User: How can an antibody grip a site where greasy methionines and valines sit beside charged glutamates? It has to cover the former without leaving the latter buried and unpaired. The site is a largely helical face of the ATP-dependent Clp protease adapter protein ClpS from Hyella patelloides.

Target: MTLGTSIAKKSSTSTIRKPAPRYKVLLHNDDFNSMEYVVETLMKTVSGMTQPQAVNIMMETHNSGVGLVITCALEHAEFYCETLCNHGLTSTIEPDE

Starting antibody Fv: VH: QVQLVQSGAEVKKPGASVKVSCKASGYTEDYVFGHWVRQAPGQGLEYMGWILLTYGKPNYAQKFQGRVTMTRDTSISTVYMEVRRLRSDDTAVYYCATGLSELSVWGQGTLVTVSS VL: DIVMTQSPSSLSASVGDRVTITCRASQNIRNRLHWYQHEPGKAPKLLIYAASSLQGGVTSRFSGSGSGTDFTLTISTLQPEDFATYYCLQTASNIRTFGGGTKVDIK

In silico complex, binder last:
Amino acid sequence: MTLGTSIAKKSSTSTIRKPAPRYKVLLHNDDFNSMEYVVETLMKTVSGMTQPQAVNIMMETHNSGVGLVITCALEHAEFYCETLCNHGLTSTIEPDE
Amino acid sequence: QVQLVQSGAEVKKPGASVKVSCKASGYTEDYVFGHWVRQAPGQGLEYMGWILLTYGKPNYAQKFQGRVTMTRDTSISTVYMEVRRLRSDDTAVYYCATGLSELSVWGQGTLVTVSS
Amino acid sequence: DIVMTQSPSSLSASVGDRVTITCRASQNIRNRLHWYQHEPGKAPKLLIYAASSLQGGVTSRFSGSGSGTDFTLTISTLQPEDFATYYCLQTASNIRTFGGGTKVDIK
């Protein structure tokens, strides 16, 4: 008797119907920090962020007034937001609807 | 591990233009902020401005606004810096440089001589 | 622009001397200050970044200190190869500015 697609697989997939709420970490434009400092701080704060990714976020923030840093679970979003603010950047979080 | 190689020395007359190139090799993904610095004979280092390669966005020091143009060609990892309406006091060695916060990697320099 | 005042403009010293060079920023730049060595005919060389961090491959005879507005480069034991001009650079703003430079002549 073969359970090729185990009930555990189906259960895993089915039980993720309502995943934990996710939050956007936002960066807001400021005129006090250099573009390179923003890029450096993003890379040091967000694990695995590459320089091209950080540059894109910095430019989005500069051009639009706000940039999306990452979308993640609330605990991580609060950590990233607090860390960015502690480095002199302006950051907020909001639910990812 | 990025290396920057600049175009060769140039001799120009007053009123002409010069365009210096800076080509990255090696780990070219690190060539993102293209800075330009010059040194006139007997003078200190003078910061000219920078260009963000991926967006082509230049930012010029006030002294160079209106006479300097920085452009790039991302397909060959190259930045160009052009000085127009050259004067004798534009005689200098021109350097390109890159780095995230500091200028850690430099080109070899390009001597531009402006003489009549 | 942020003005960087570097002193002295020149000095003479003997091999083995301790040399101290200073830069003062016109406003608080935190630790966004870097030190370069420059010989004519060569590209400038980064020695110290972020006020006090030694660049890889640079001899530990060089050290940097300071934060905010006042910064110091120290050469602990001057060597013949240290004959050069030294510059500070601020990167707190999008447009960088160099100090005026300090020429170190070996007696």

Reply: The starting design divides the work. Heavy-chain Trp50, Leu52 and Tyr55 cover target Met35, Val55 and Met59, while light-chain Arg96 and Arg32 pair with target Glu36 and Glu40, respectively. Numbering runs sequentially along each chain. All structures here are modeled, so every effect on binding is a prediction, not a measurement.

User: What comes of changing heavy-chain serine 101 to glycine, light-chain threonine 91 to serine and light-chain alanine 92 to phenylalanine?

Reply: Predicted binding is about the same, so the starting design remains the incumbent, the one to beat. Heavy-chain position 101 loses its hydrogen bond to target Glu40, and both light-chain positions still only graze target Ser34.

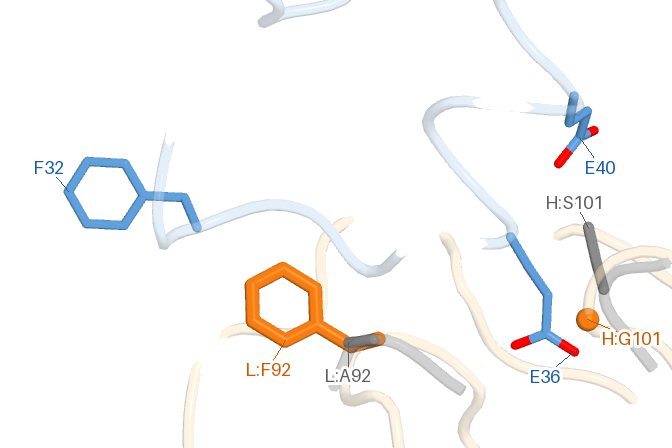
Light-chain alanine 92 to phenylalanine and heavy-chain serine 101 to glycine, old side chains gray and new orange, with target Phe32, Glu36 and Glu40 blue. Each close-up shows one of several predicted models, with close polar atoms joined by dashes; the discussion ignores those that don't recur across predictions.

User: And heavy-chain phenylalanine 33 to arginine, leucine 52 to tyrosine and leucine 100 to proline?

Reply: This variant is predicted to bind far worse. The original side chains lie against target Glu36, Val39, Val55 and Met59. Charge, a bulkier ring and a constrained backbone could each disturb that fit, but there is no reliable model of the complex to tell which.

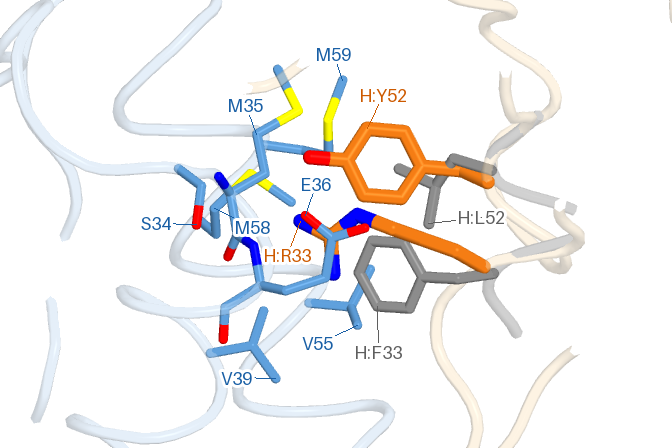
Heavy-chain phenylalanine 33 to arginine and leucine 52 to tyrosine, overlaid on the incumbent's pose near target Glu36, Val55 and Met59.

User: What about light-chain arginine 30 to lysine and threonine 91 to tyrosine?

Reply: It is predicted to bind about equally, and the incumbent stays. Light-chain Lys30 gives up arginine's contacts with target Asn33 and Tyr37, while Tyr91 merely brushes the surface. Light-chain Arg32 takes over the hydrogen bond to Asn33, perhaps compensating, though it loses its salt bridge to target Glu40.

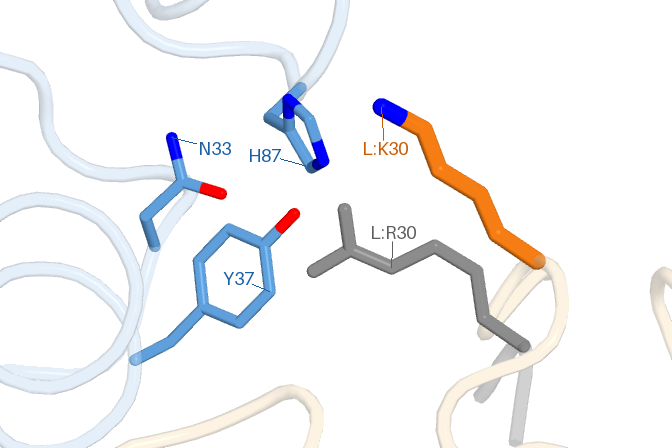
Light-chain arginine 30 to lysine, beside target Asn33, Tyr37 and His87.

User: Heavy-chain tyrosine 31 to phenylalanine with valine 32 to proline?

Reply: Far worse binding is predicted, with no dependable placement on the target. Heavy-chain Tyr31 has no steady contact to lose, whereas Val32 rests on target Gln51. Proline may distort this first heavy-chain loop, though its effect is not isolated.

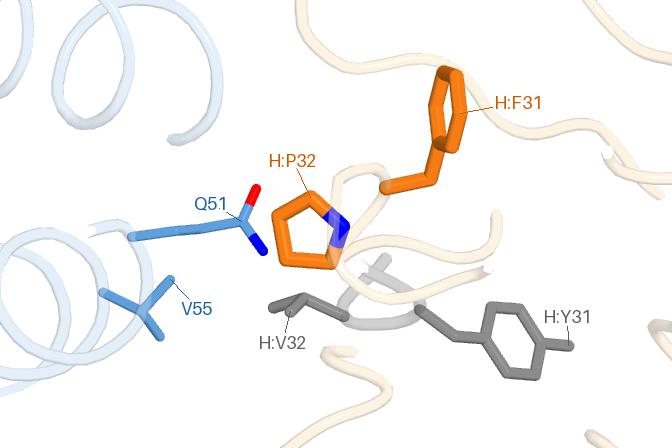
Heavy-chain valine 32 to proline and tyrosine 31 to phenylalanine, near target Gln51 and Val55.

User: How about heavy-chain tyrosine 55 to valine, with light-chain threonine 91 to asparagine and asparagine 94 to tyrosine?

Reply: The combination is predicted to bind far worse. In the incumbent, heavy-chain Tyr55 covers target Val55 and Met59 and hydrogen-bonds to Asn56, while light-chain Asn94 bonds to the backbone of target Met35. Valine lacks tyrosine's reach and hydroxyl, but the new contacts are uncertain.

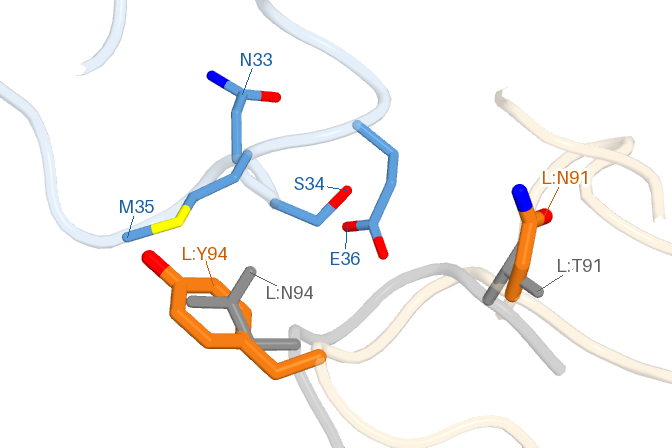
Light-chain asparagine 94 to tyrosine and threonine 91 to asparagine, by target Ser34 and Met35.

User: What happens with light-chain alanine 92 to phenylalanine and arginine 96 to lysine?

Reply: The design is predicted to bind better and becomes the incumbent. Light-chain Phe92 settles against target Phe32, which alanine hardly reaches, and light-chain Lys96 keeps the salt bridge to target Glu36. Heavy-chain Lys57 loses touch with target Met59. Ring packing may help, but the same phenylalanine brings no gain with its partners in the first trial.

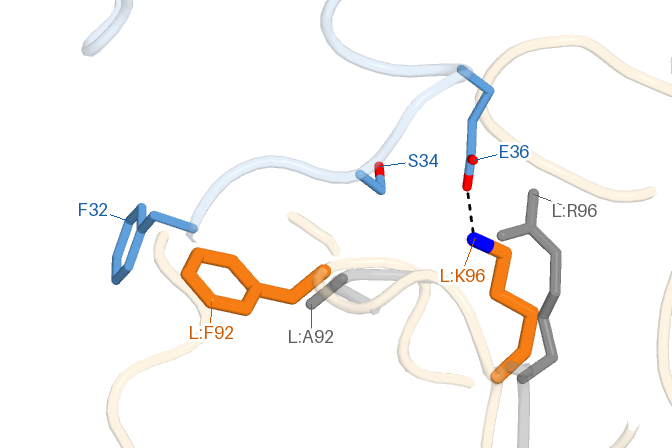
Light-chain alanine 92 to phenylalanine and arginine 96 to lysine, with target Phe32, Ser34 and Glu36.

User: And heavy-chain valine 32 to asparagine plus phenylalanine 33 to tyrosine?

Reply: That pair is predicted to bind far worse and cannot be placed with confidence. Heavy-chain Val32 contacts target Gln51, and heavy-chain Phe33 now nestles among target Met35, Glu36 and Val39. An added hydroxyl there might lack room or a partner.

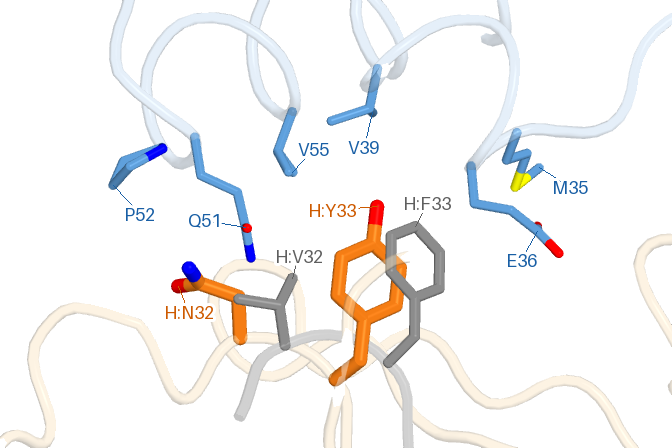
Heavy-chain phenylalanine 33 to tyrosine and valine 32 to asparagine, near target Met35, Val39 and Gln51.

User: What of heavy-chain valine 32 to glutamine, with light-chain arginine 32 to glutamine and phenylalanine 92 to leucine?

Reply: Better binding is predicted, and all three changes carry forward. Heavy-chain Gln32 adds a backbone hydrogen bond with target Gln51 and extends its packing to Pro52 and Val55. Heavy-chain Glu29 and Phe33 gain contacts with target Pro52 and Val55, respectively, and heavy-chain His35 hydrogen-bonds to target Glu36. These gains seem to outweigh the light chain's lost salt bridge to target Glu40 and looser contact with target Phe32.

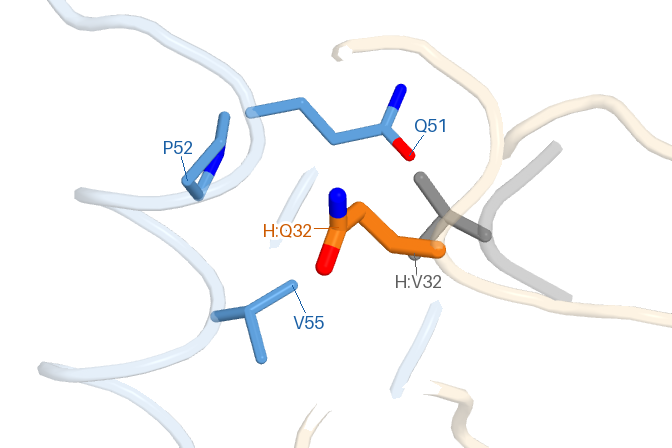
Heavy-chain valine 32 to glutamine, beside target Gln51, Pro52 and Val55.

User: Heavy-chain glutamine 32 to tryptophan, tyrosine 55 to leucine and serine 101 to tyrosine?

Reply: This one is predicted to bind far worse. The replaced residues hydrogen-bond with target Gln51, Asn56 and Glu40, respectively. Lost bonds or crowding by two new rings could be responsible, but the modeled arrangement is too uncertain to say.

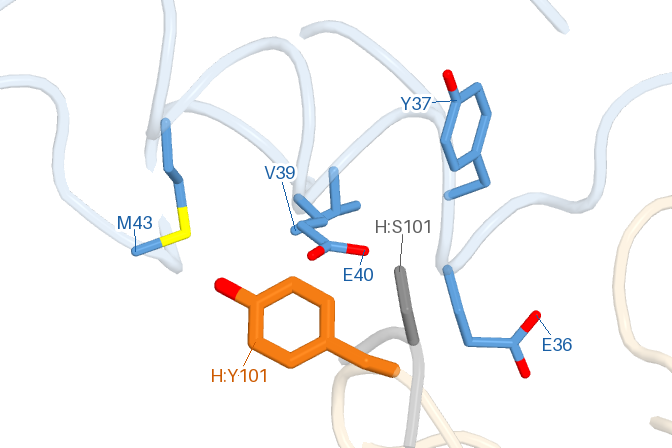
Heavy-chain serine 101 to tyrosine, near target Glu36, Tyr37 and Glu40.

User: How do heavy-chain leucine 100 to alanine and light-chain leucine 92 to alanine fare?

Reply: The variant is predicted to bind worse. Heavy-chain Leu100 spans target Val39, Glu40 and Gln51, a surface alanine is too short to cover, and heavy-chain His35 loses its bond to target Glu36. Light-chain Leu92 has only glancing contacts, so the heavy-chain change is the likelier cause.

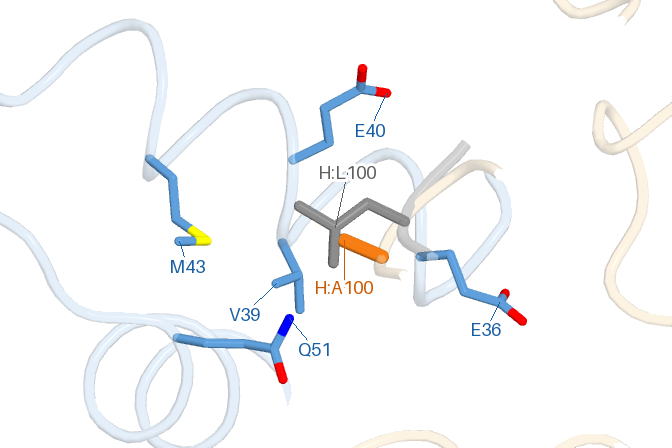
Heavy-chain leucine 100 to alanine, with target Val39, Glu40 and Gln51.

User: What about heavy-chain phenylalanine 33 to valine, with light-chain threonine 91 to proline and serine 93 to arginine?

Reply: Predicted binding is far worse. The antibody shifts, with light-chain Pro91 meeting target Ser34 and light-chain Arg93 bonding to target Asn29 and Asp30. However, heavy-chain Val33 retains only target Met35, and heavy-chain Gln32 loses its hydrogen bond. A new salt bridge at the rim apparently cannot replace central packing.

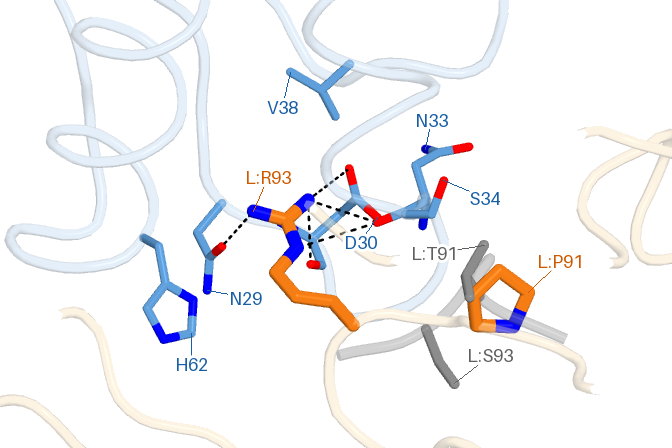
Light-chain serine 93 to arginine and threonine 91 to proline near target Asn29, Asp30 and Ser34, with the incumbent overlaid on the new pose.

User: And heavy-chain phenylalanine 33 to tyrosine and leucine 100 to isoleucine, with light-chain serine 93 to glutamate?

Reply: It is predicted to bind far worse, and no trustworthy pose emerges. Light-chain Ser93 is peripheral, but both original heavy-chain residues press on target Val39, where even modest differences in shape or polarity may matter.

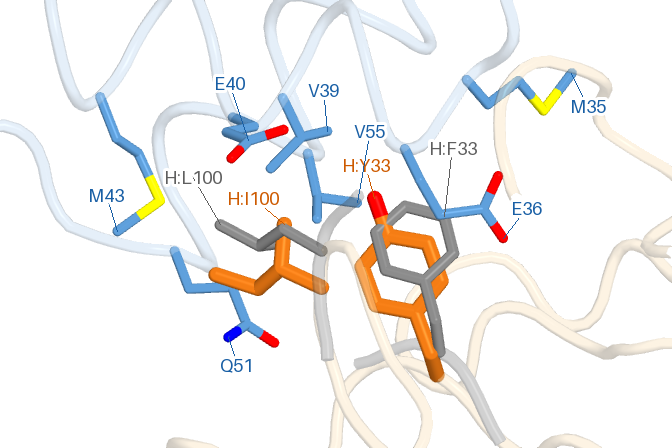
Heavy-chain phenylalanine 33 to tyrosine and leucine 100 to isoleucine, around target Met35, Val39 and Glu40.

User: Heavy-chain tyrosine 31 to phenylalanine with leucine 100 to isoleucine?

Reply: Worse binding is predicted. Either ring at heavy-chain position 31 only skims target Gln51. Heavy-chain Ile100 keeps target Val39 and Glu40 but trades Gln51 for Glu36 and Met43, suggesting that where the side chain branches matters.

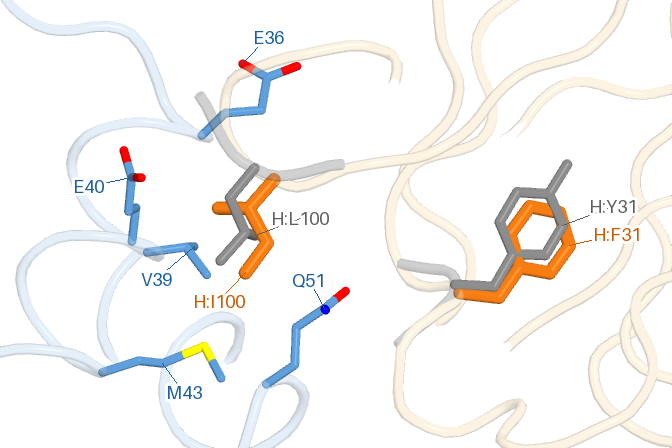
Heavy-chain leucine 100 to isoleucine and tyrosine 31 to phenylalanine, near target Val39, Met43 and Gln51.

User: What follows from heavy-chain phenylalanine 33 to leucine and tyrosine 55 to isoleucine?

Reply: The result is predicted to bind far worse, with its position on the target unresolved. Both original rings contact target Val55 and its hydrophobic neighbors. The replacements are greasy too, so hydrophobicity alone seems insufficient.

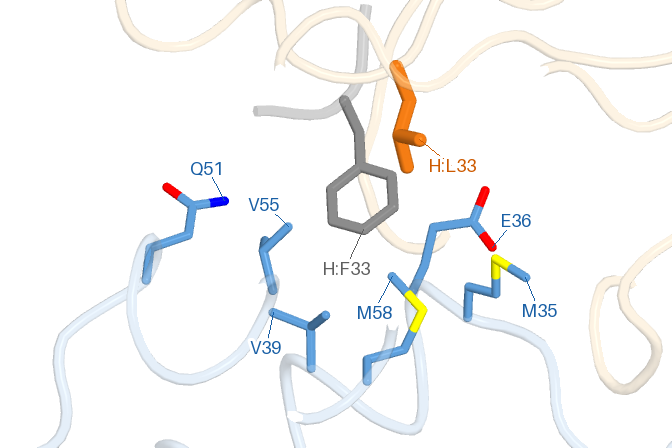
Heavy-chain phenylalanine 33 to leucine, among target Met35, Val39 and Val55.

User: And heavy-chain glutamine 32 to phenylalanine with leucine 100 to phenylalanine?

Reply: This design is predicted to bind far worse. Both original residues lean on target Gln51, and two rigid rings may overcrowd that area, although no credible pose is available to confirm it.

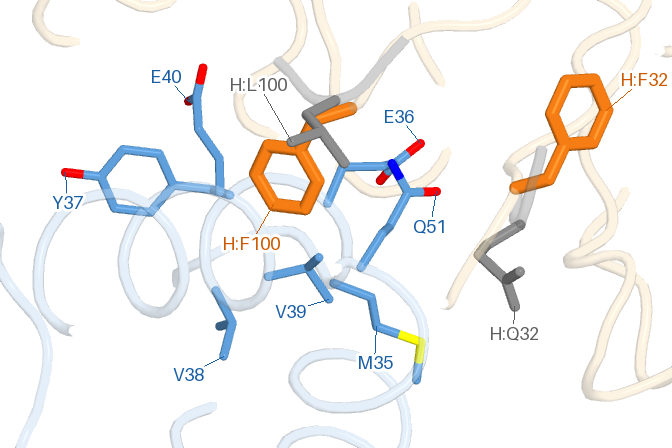
Heavy-chain leucine 100 to phenylalanine and glutamine 32 to phenylalanine, overlaid on the incumbent's pose near target Val39, Glu40 and Gln51.

User: How about heavy-chain aspartate 30 to lysine and leucine 100 to methionine?

Reply: The prediction is far worse binding. Heavy-chain Lys30 gains a backbone hydrogen bond with target Gln51, but heavy-chain Met100 no longer packs there. Heavy-chain Gln32 and His35 also lose contacts with target Pro52 and Glu36, respectively. These losses do not fully explain so large a drop.

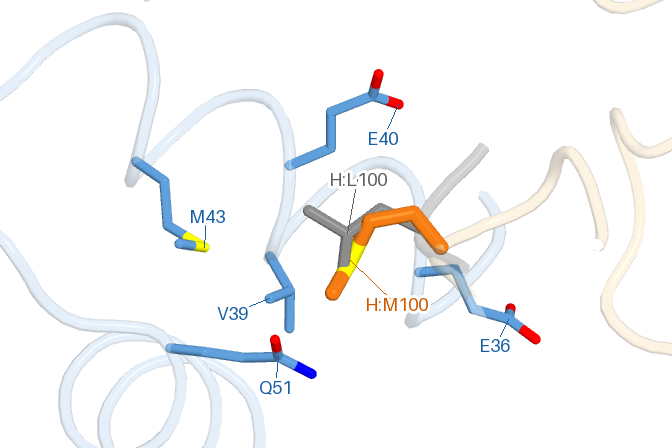
Heavy-chain leucine 100 to methionine, beside target Val39, Glu40 and Gln51.

User: What about heavy-chain glycine 99 to isoleucine, with light-chain leucine 92 to serine and asparagine 94 to arginine?

Reply: It is predicted to bind better and becomes the incumbent. The contacts do not explain why. Heavy-chain Ile99 and light-chain Ser92 scarcely reach the target, and light-chain Arg94 drops asparagine's bond to the target Met35 backbone. Heavy-chain Ser101 gains packing against target Glu36, but heavy-chain Gln32, His35 and Ser101 all lose hydrogen bonds.

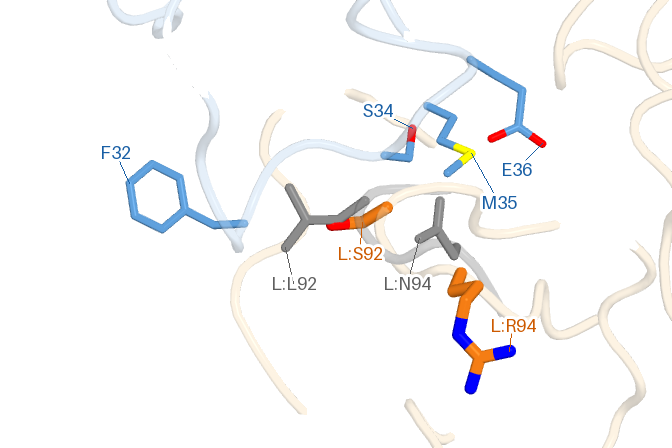
Light-chain leucine 92 to serine and asparagine 94 to arginine, near target Phe32, Ser34 and Met35.

User: Which design is best overall?

Reply: That incumbent, which has a confidently modeled interface and is predicted to bind far better than the start. It carries heavy-chain Gln32 and Ile99, and light-chain Gln32, Ser92, Arg94 and Lys96.

Final design: VH: QVQLVQSGAEVKKPGASVKVSCKASGYTEDYQFGHWVRQAPGQGLEYMGWILLTYGKPNYAQKFQGRVTMTRDTSISTVYMEVRRLRSDDTAVYYCATILSELSVWGQGTLVTVSS VL: DIVMTQSPSSLSASVGDRVTITCRASQNIRNQLHWYQHEPGKAPKLLIYAASSLQGGVTSRFSGSGSGTDFTLTISTLQPEDFATYYCLQTSSRIKTFGGGTKVDIK

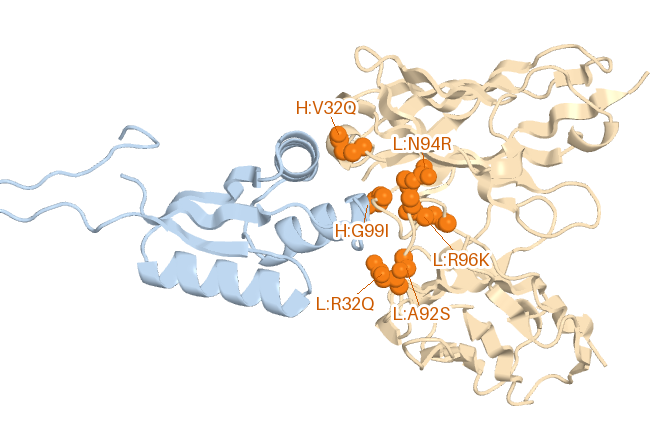
The final complex, target pale blue and antibody pale orange, with side chains that differ from the start as orange spheres.

User: So what does this target want from a binder?

Reply: The predictions favor a closely fitted, hydrophobic heavy-chain surface. Phe33 lies over target Met35, Glu36, Val39 and Val55, and heavy-chain Leu100 covers target Val39, Glu40 and Gln51. Heavy-chain Trp50, Leu52 and Tyr55 complete the cover of target Met35, Val55 and Met59, with the tyrosine also bonding to target Asn56.

Around that center, they favor a long, flexible glutamine at heavy-chain position 32 and retain a positive charge at light-chain position 96 opposite target Glu36. A salt bridge to target Glu40 appears dispensable, and light-chain position 92 accepts varied side chains.

They argue against replacing heavy-chain Phe33, Tyr55 or Leu100, even with similar residues, and against proline or aromatic rings at heavy-chain position 32. Because every trial combines changes, these preferences are inferences from recurring patterns.